The target was a DUF4286 family protein from Cytophagales.

Target sequence: MLGFITLIFVPGISQTSHMAAKPNETVWVVAYPVKASKRAQYERFVHEIFWPGAKKLSVAEQKIFKQTRILHPTKADADGYYSYLFIMDPVIKGADYDIASLLTKMYGEPKGKEYFKLFTDAVKPNSYKEYIVTQSKD

Starting binder sequence: MSLDEFLRRMRDPEAKERIKSKMEALKINDLKTVRVVVRDDEGRRTRFIVSFFREDDGTVFFQVFREILD

This is the structural model for those sequences.
Amino acid sequence: MLGFITLIFVPGISQTSHMAAKPNETVWVVAYPVKASKRAQYERFVHEIFWPGAKKLSVAEQKIFKQTRILHPTKADADGYYSYLFIMDPVIKGADYDIASLLTKMYGEPKGKEYFKLFTDAVKPNSYKEYIVTQSKD
Amino acid sequence: MSLDEFLRRMRDPEAKERIKSKMEALKINDLKTVRVVVRDDEGRRTRFIVSFFREDDGTVFFQVFREILD
């Protein structure tokens, strides 16, 4: 007779539920160099427009956001830009990760374009870096 | 990725030319998204989703997503 299991009863612990890629599953890392003067604008775009906009997508498409982490830089790069990361872990096969396309689905073409301009204005043009990798067994 | 790297990875001259023409014709504050499945520079069927946007200073910002299908 096993009557008691010690339960974790701290429902107030803020813990993000992230899927982690299994061995050999694909992870995509993207670094956006953000202009030092535009960091607040970039962060508002991501946290107040883009992530909240996921609610306007289908449940399947919302999974894109649930499996993507946003990481903020702790210091500038050598060239003075601040590298913000998106980590897609794991990547969902067949999913549309294009920021402009997602914004259009969320907000429609006029507003989606307006919001995409906030993103492009903040980021150093055509200088993002991408790494398409697989999860190791460790 | 750079525009040159993106175009190099796409092994489809007609698609390359179509994409370049659309980028060059882009007006200030226009956004275009192109979706193609073509062979990449290693012969693999690859889905490309490309968005490009002409900024106020005339610079073309682009973002590409690719997924190897083979």
């Amino acid at each position: 007779m096993l009557g008691f299991i010690t339960l974790i009863f701290v429902p107030g612990i803020s813990q993000t539920s992230h899927m982690a890629a299994k061995p050999n599953e694909t992870v995509w890392v993207v670094a956006y160099p953000v202009k030092a003067s535009k960091r607040a604008q970039y962060e508002r775009f991501v946290h107040e427009i883009f992530w909240p906009g996921a609610k306007k997508l289908s449940v399947a498409e919302q999974k894109i956001f649930k499996q993507t982490r946003i990481l903020h830089p702790t210091k500038a790069d050598a060239d003075g830009y601040y590298s913000y990361l998106f980590i897609m872990d794991p990547v969902i096969k067949g999913a549309d990760y294009d920021i402009a396309s997602l914004l259009t689905k969320m907000y429609g073409e006029p507003k989606g374009k307006e919001y995409f301009k906030l993103f492009t204005d903040a980021v150093k043009p055509n200088s993002y870096k991408e790494y398409i990798v697989t999860q190791s067994k460790d | 990725m750079s525009l040159d790297e993106f175009l190099r990875r796409m092994r489809d001259p007609e698609a390359k030319e179509r994409i370049k023409s659309k980028m060059e014709a882009l007006k200030i504050n226009d956004l275009k998204t192109v979706r193609v499945v073509v062979r990449d520079d290693e012969g693999r069927r690859t889905r490309f989703i490309v968005s490009f946007f002409r900024e106020d200073d005339g610079t073309v910002f682009f973002q590409v997503f690719r997924e190897i299908l083979d």

Every structure described here, and every gain, loss or tie, was computed rather than measured.

## Candidate 1: D56E

We begin in a binder loop, where D56 formed a salt bridge with the target's K117. The mutation D56E kept the charge and added one methylene group. In silico, it underperformed the starting design by a wide margin. No reliable pose emerged, so we can only suspect that the loop needed aspartate's shorter reach.

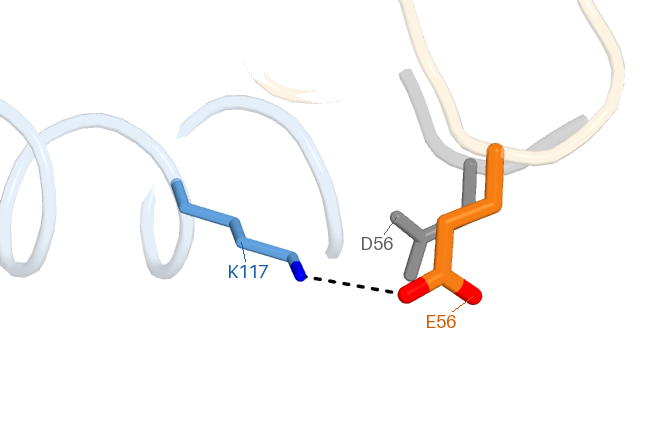
D56E is shown beside target K117, with the old side chain gray, the new one orange and target residues blue. In every panel, a dashed line is a polar contact in that particular model; only those that persist from model to model count as bonds in the text.

## Candidate 2: E55L

Next door, on the binder's second strand, E55L replaced a glutamate that only grazed target T120 and P125. This candidate outperformed the starting design in silico and became the current lead. Leucine settled against P125, whose nonpolar ring probably suited it better than a carboxylate.

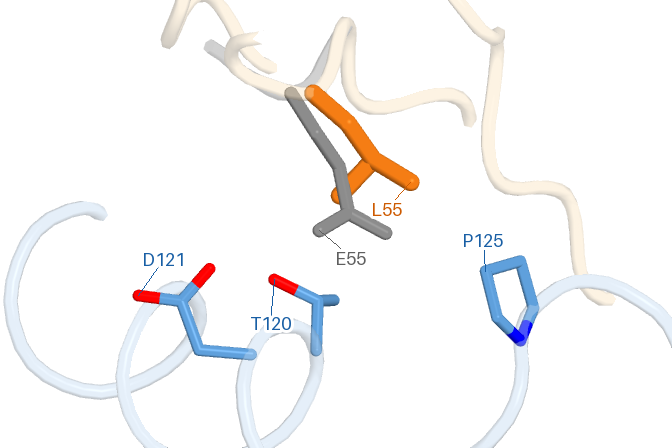
E55L is shown with target T120, D121 and P125.

## Candidate 3: N29D/L55R

N29D/L55R changed both that leucine and the binder's N29, which hydrogen-bonded to target K117 from the first strand. The pair underperformed the current lead in silico. D29 made a salt bridge with K117, and R55 bonded to the target backbone at T120 and V123. However, binder D30 and L31 lost their contacts with target K113, which may have helped outweigh those gains.

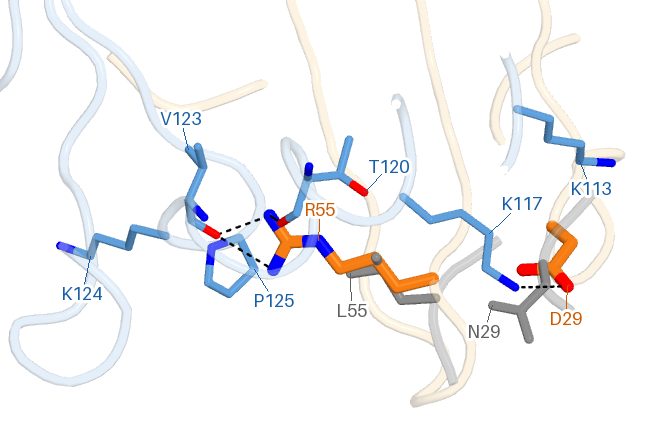
N29D/L55R appears with target K113, K117, T120, V123, K124 and P125.

## Candidate 4: S51R

On the second strand, binder S51 hydrogen-bonded to target D98, and S51R put a long, positive side chain there. It underperformed heavily in silico, and the binder could not be placed with confidence. Despite the complementary charge, there was perhaps no room for arginine.

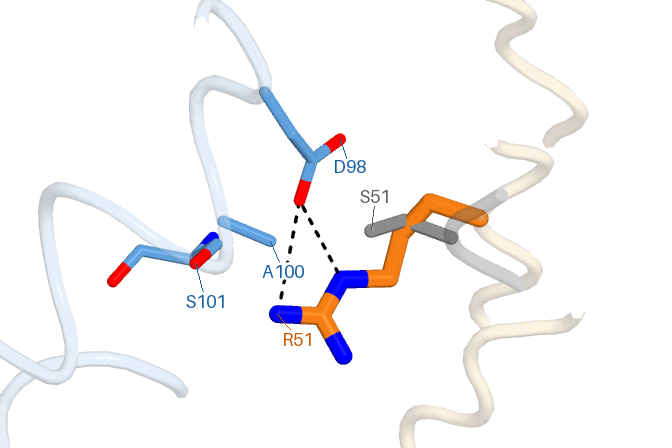
S51R is drawn with target D98, A100 and S101.

## Candidate 5: L55R

Now take L55R alone, replacing the leucine that rested on target P125. In silico it ran about level with the current lead, which kept its leucine. Arginine still touched P125, presumably through its aliphatic stem, but brought its charge near the target's K35. This tie suggested that N29D, alone or in combination, had caused the earlier pair's decline.

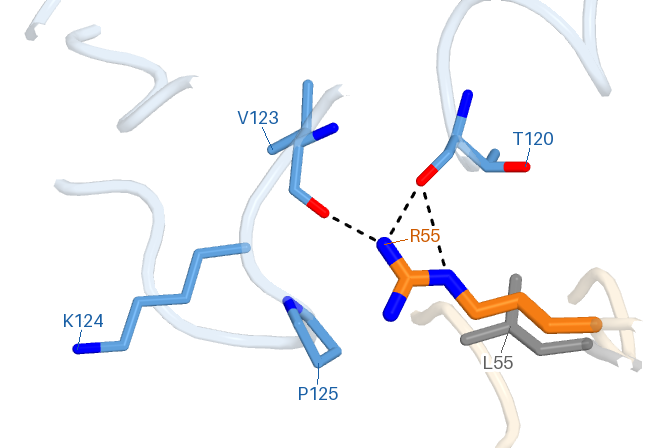
L55R is shown with target T120, V123, K124 and P125.

## Candidate 6: I49Y

Binder I49, also on the second strand, lay against target D96 and D98. With I49Y, the design underperformed in silico. Tyrosine kept only the D96 contact, so the compact, branched isoleucine apparently fitted this surface better than a flat ring.

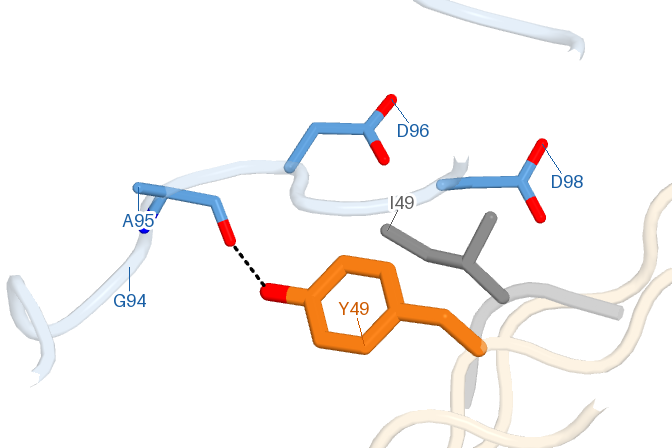
I49Y appears beside target G94, A95, D96 and D98.

## Candidate 7: F62D/D70S

F62D/D70S altered two binder sites. On the third strand, F62 leaned on target N126 and bonded to it through the backbone, while the terminal D70 just brushed target K93. The pair outperformed the current lead in silico and was carried forward. D62 kept the backbone bond, the S70 backbone bonded to target T26, and binder F65 and I68 gained packing on target Y128 and W28, respectively. The strand and tail may have seated better, though neither mutation could be credited alone.

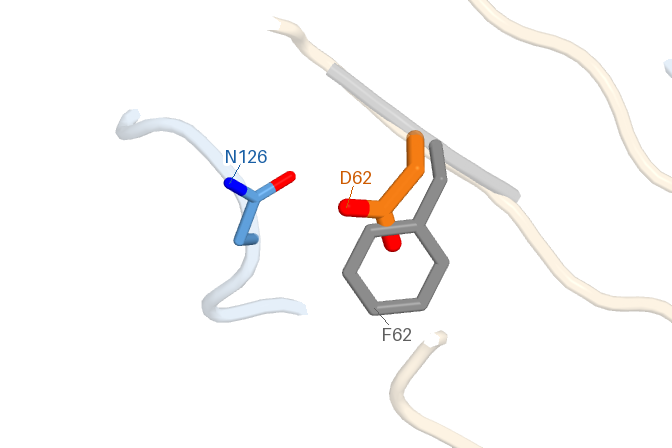
F62D is shown next to target N126.

## Candidate 8: D62N

Binder D62 held target N126 only through its backbone, and D62N turned the acid into a neutral amide. The result outperformed the current lead in silico and took its place. Asparagine added a side-chain hydrogen bond to N126, a plausible source of the gain, and the binder's neighboring F61 picked up contact with target F116.

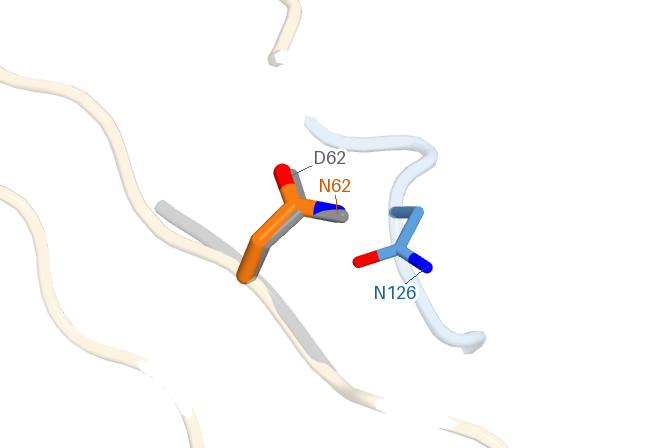
D62N is drawn with target N126.

## Candidate 9: F52L/S70D

F52L/S70D changed a second-strand phenylalanine with no lasting target contact, along with the terminal serine whose backbone bonded to target T26. In silico, this combination underperformed. L52 made no lasting contact either, and D70 kept the T26 bond, so the contacts left the decline unexplained.

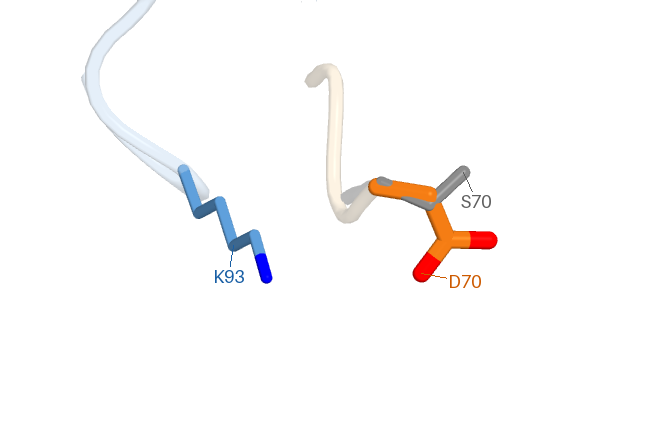
S70D appears with target K93.

## Candidate 10: N62P

Back on the third strand, N62P replaced the asparagine that held target N126 by both backbone and side chain. It underperformed the current lead severely in silico. Proline touched N126 but made neither hydrogen bond, and binder V60 lost its own backbone bond to that residue. With no amide hydrogen and a constrained ring, proline probably distorted the strand.

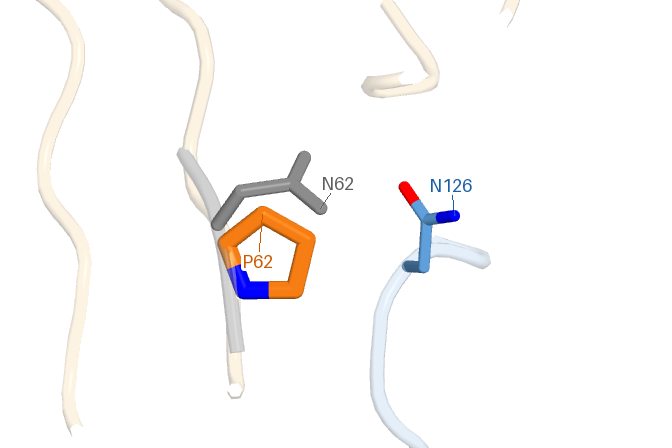
N62P is shown beside target N126.

## Candidate 11: Q63L

One position along, binder Q63 hydrogen-bonded to target Y32 and nestled against both Y32 and Y128. The nonpolar substitution Q63L underperformed in silico. Leucine touched both tyrosines and also reached target I99 and F116, but could not make the hydrogen bond. Extra hydrophobic contact seemingly did not repay that loss.

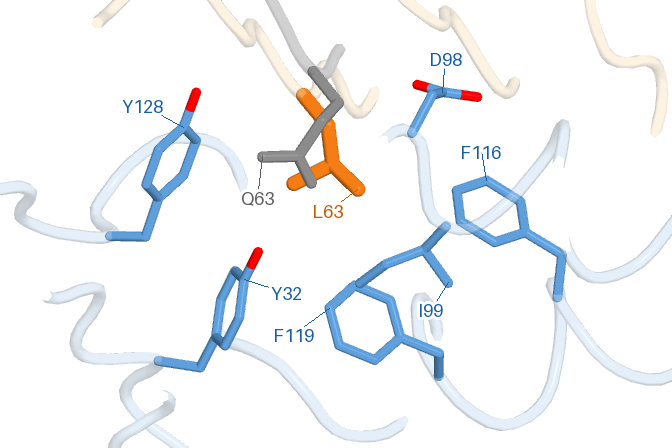
Q63L is drawn among target Y32, D98, I99, F116, F119 and Y128.

## Candidate 12: Q63Y

Q63Y exchanged the same glutamine, beside target Y32 and Y128, for an aromatic residue able to hydrogen-bond. This candidate greatly underperformed the current lead in silico and gave no dependable pose. Taken with leucine, it suggested a site that needed both a polar tip and modest bulk.

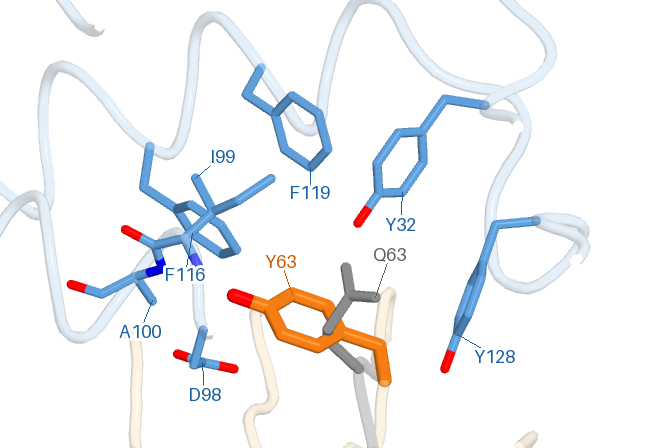
Q63Y is laid onto the earlier design's pose, with target Y32, D98, I99, A100, F116, F119 and Y128.

## Candidate 13: I68L/L69I

In the binder's tail, I68L/L69I swapped two isomers. I68 sat against target W28, V91 and I132 and paired backbones with G94, while L69 hardly reached target K93 and G94. The swap underperformed in silico. L68 lost I132, I69 had no stable contact, and binder S70 let go of target T26. Side-chain branching may have mattered to how the tail lay, but the two effects could not be separated.

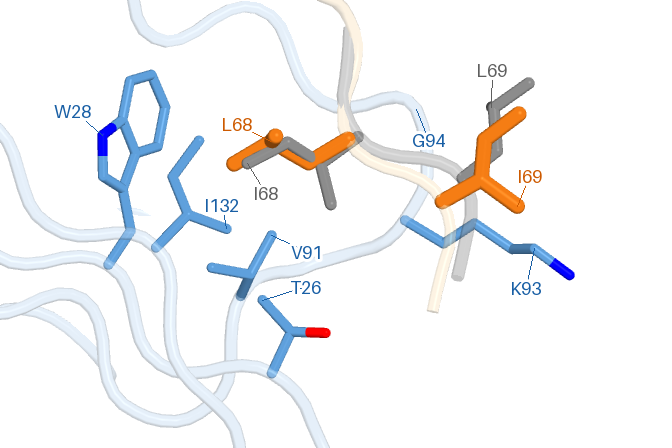
I68L/L69I appears with target T26, W28, V91, K93, G94 and I132.

## Candidate 14: L31D

On the first strand, binder L31 was tucked against target A100, K113 and F116. L31D placed a negative charge near that lysine. The design underperformed sharply in silico, with no trustworthy pose. A likely reason was the cost of stripping water from a carboxylate on a largely nonpolar patch.

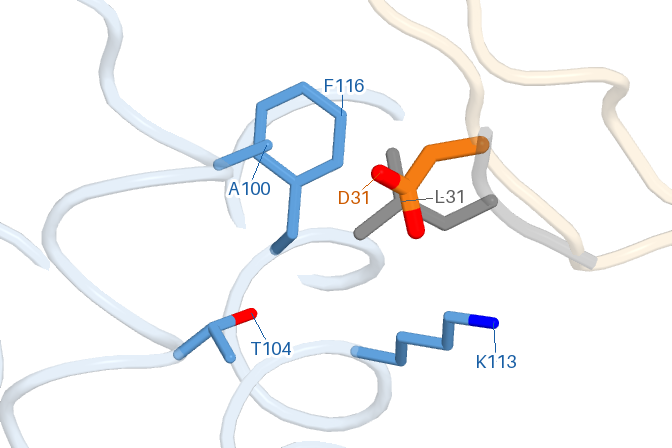
L31D is shown with target A100, T104, K113 and F116.

## Candidate 15: R66I

Binder R66, on the third strand, had formed a salt bridge with target E130 at the start, but in the current lead it only skimmed target W28 and I132. R66I underperformed in silico by a large margin. Isoleucine merely grazed W28, so the local contacts explained little. Binder F61 and F65 lost packing on target F116 and D98, respectively, hinting at a wider shift.

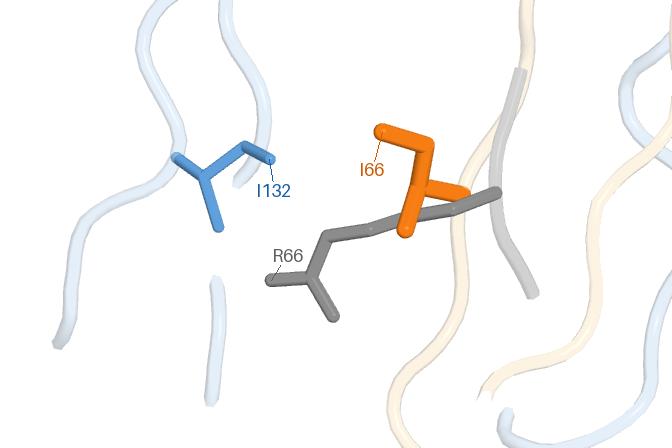
R66I is drawn beside target I132.

## Candidate 16: T46V/F53Y

T46V/F53Y made two conservative changes on the binder's second strand. T46 had no persistent target contact, whereas F53 pressed against target F116, K117 and T120. In silico the pair underperformed badly, and no convincing pose was found. Burying tyrosine's hydroxyl may have been costly, although T46V could also have contributed.

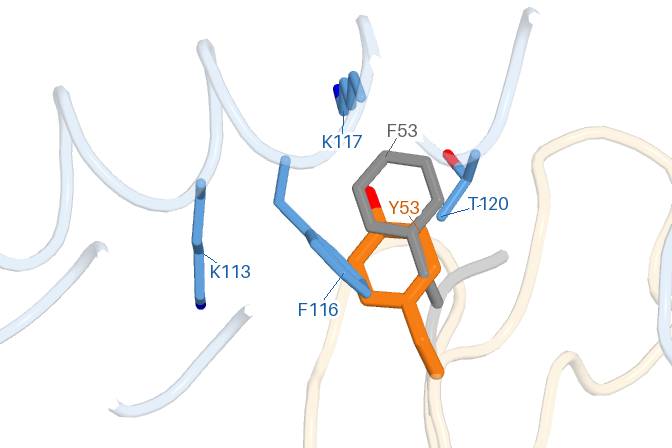
F53Y appears with target K113, F116, K117 and T120.

## What the predictions favored

The best design overall was candidate 8, which carried E55L/F62N/D70S and far outperformed the starting design in silico.

Final binder sequence: MSLDEFLRRMRDPEAKERIKSKMEALKINDLKTVRVVVRDDEGRRTRFIVSFFRLDDGTVFNQVFREILS

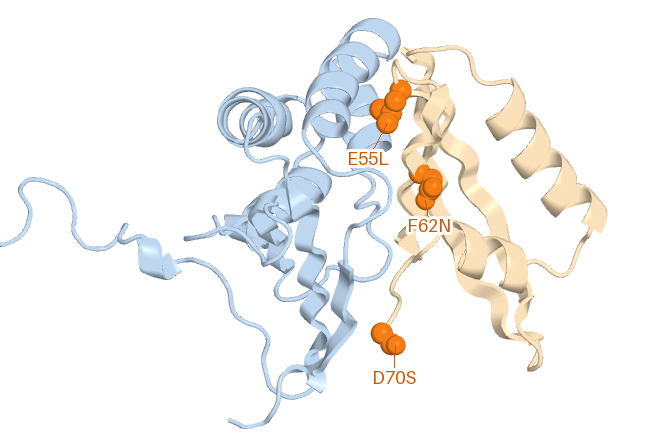
The whole final complex is shown with the target pale blue, the binder pale orange and side chains that differ from the start as orange spheres.

So what did this target want from a binder? The predictions favored a regular third strand, with backbone hydrogen bonds from binder positions 60, 62 and 64 to target N126 and Y128. Amides suited its middle: asparagine at 62 for target N126, and glutamine at 63 for target Y32.

Around that strand, they favored well-fitted nonpolar side chains. Binder L31, F53 and F61 gathered around target F116, L55 covered target P125, I49 lay over target D96 and D98, and F65 and I68 met target W28. Arginine was tolerated at 55 without benefit. Short polar residues were preferred at binder S51 and D56, facing target D98 and K117, and the best design also kept R66 and ended in serine.

The changes to avoid, by these predictions, were proline in the third strand, an acid at binder position 31, isoleucine at 66, loss of the polar tip at 63, and longer or bulkier side chains at 49, 51, 56 and 63.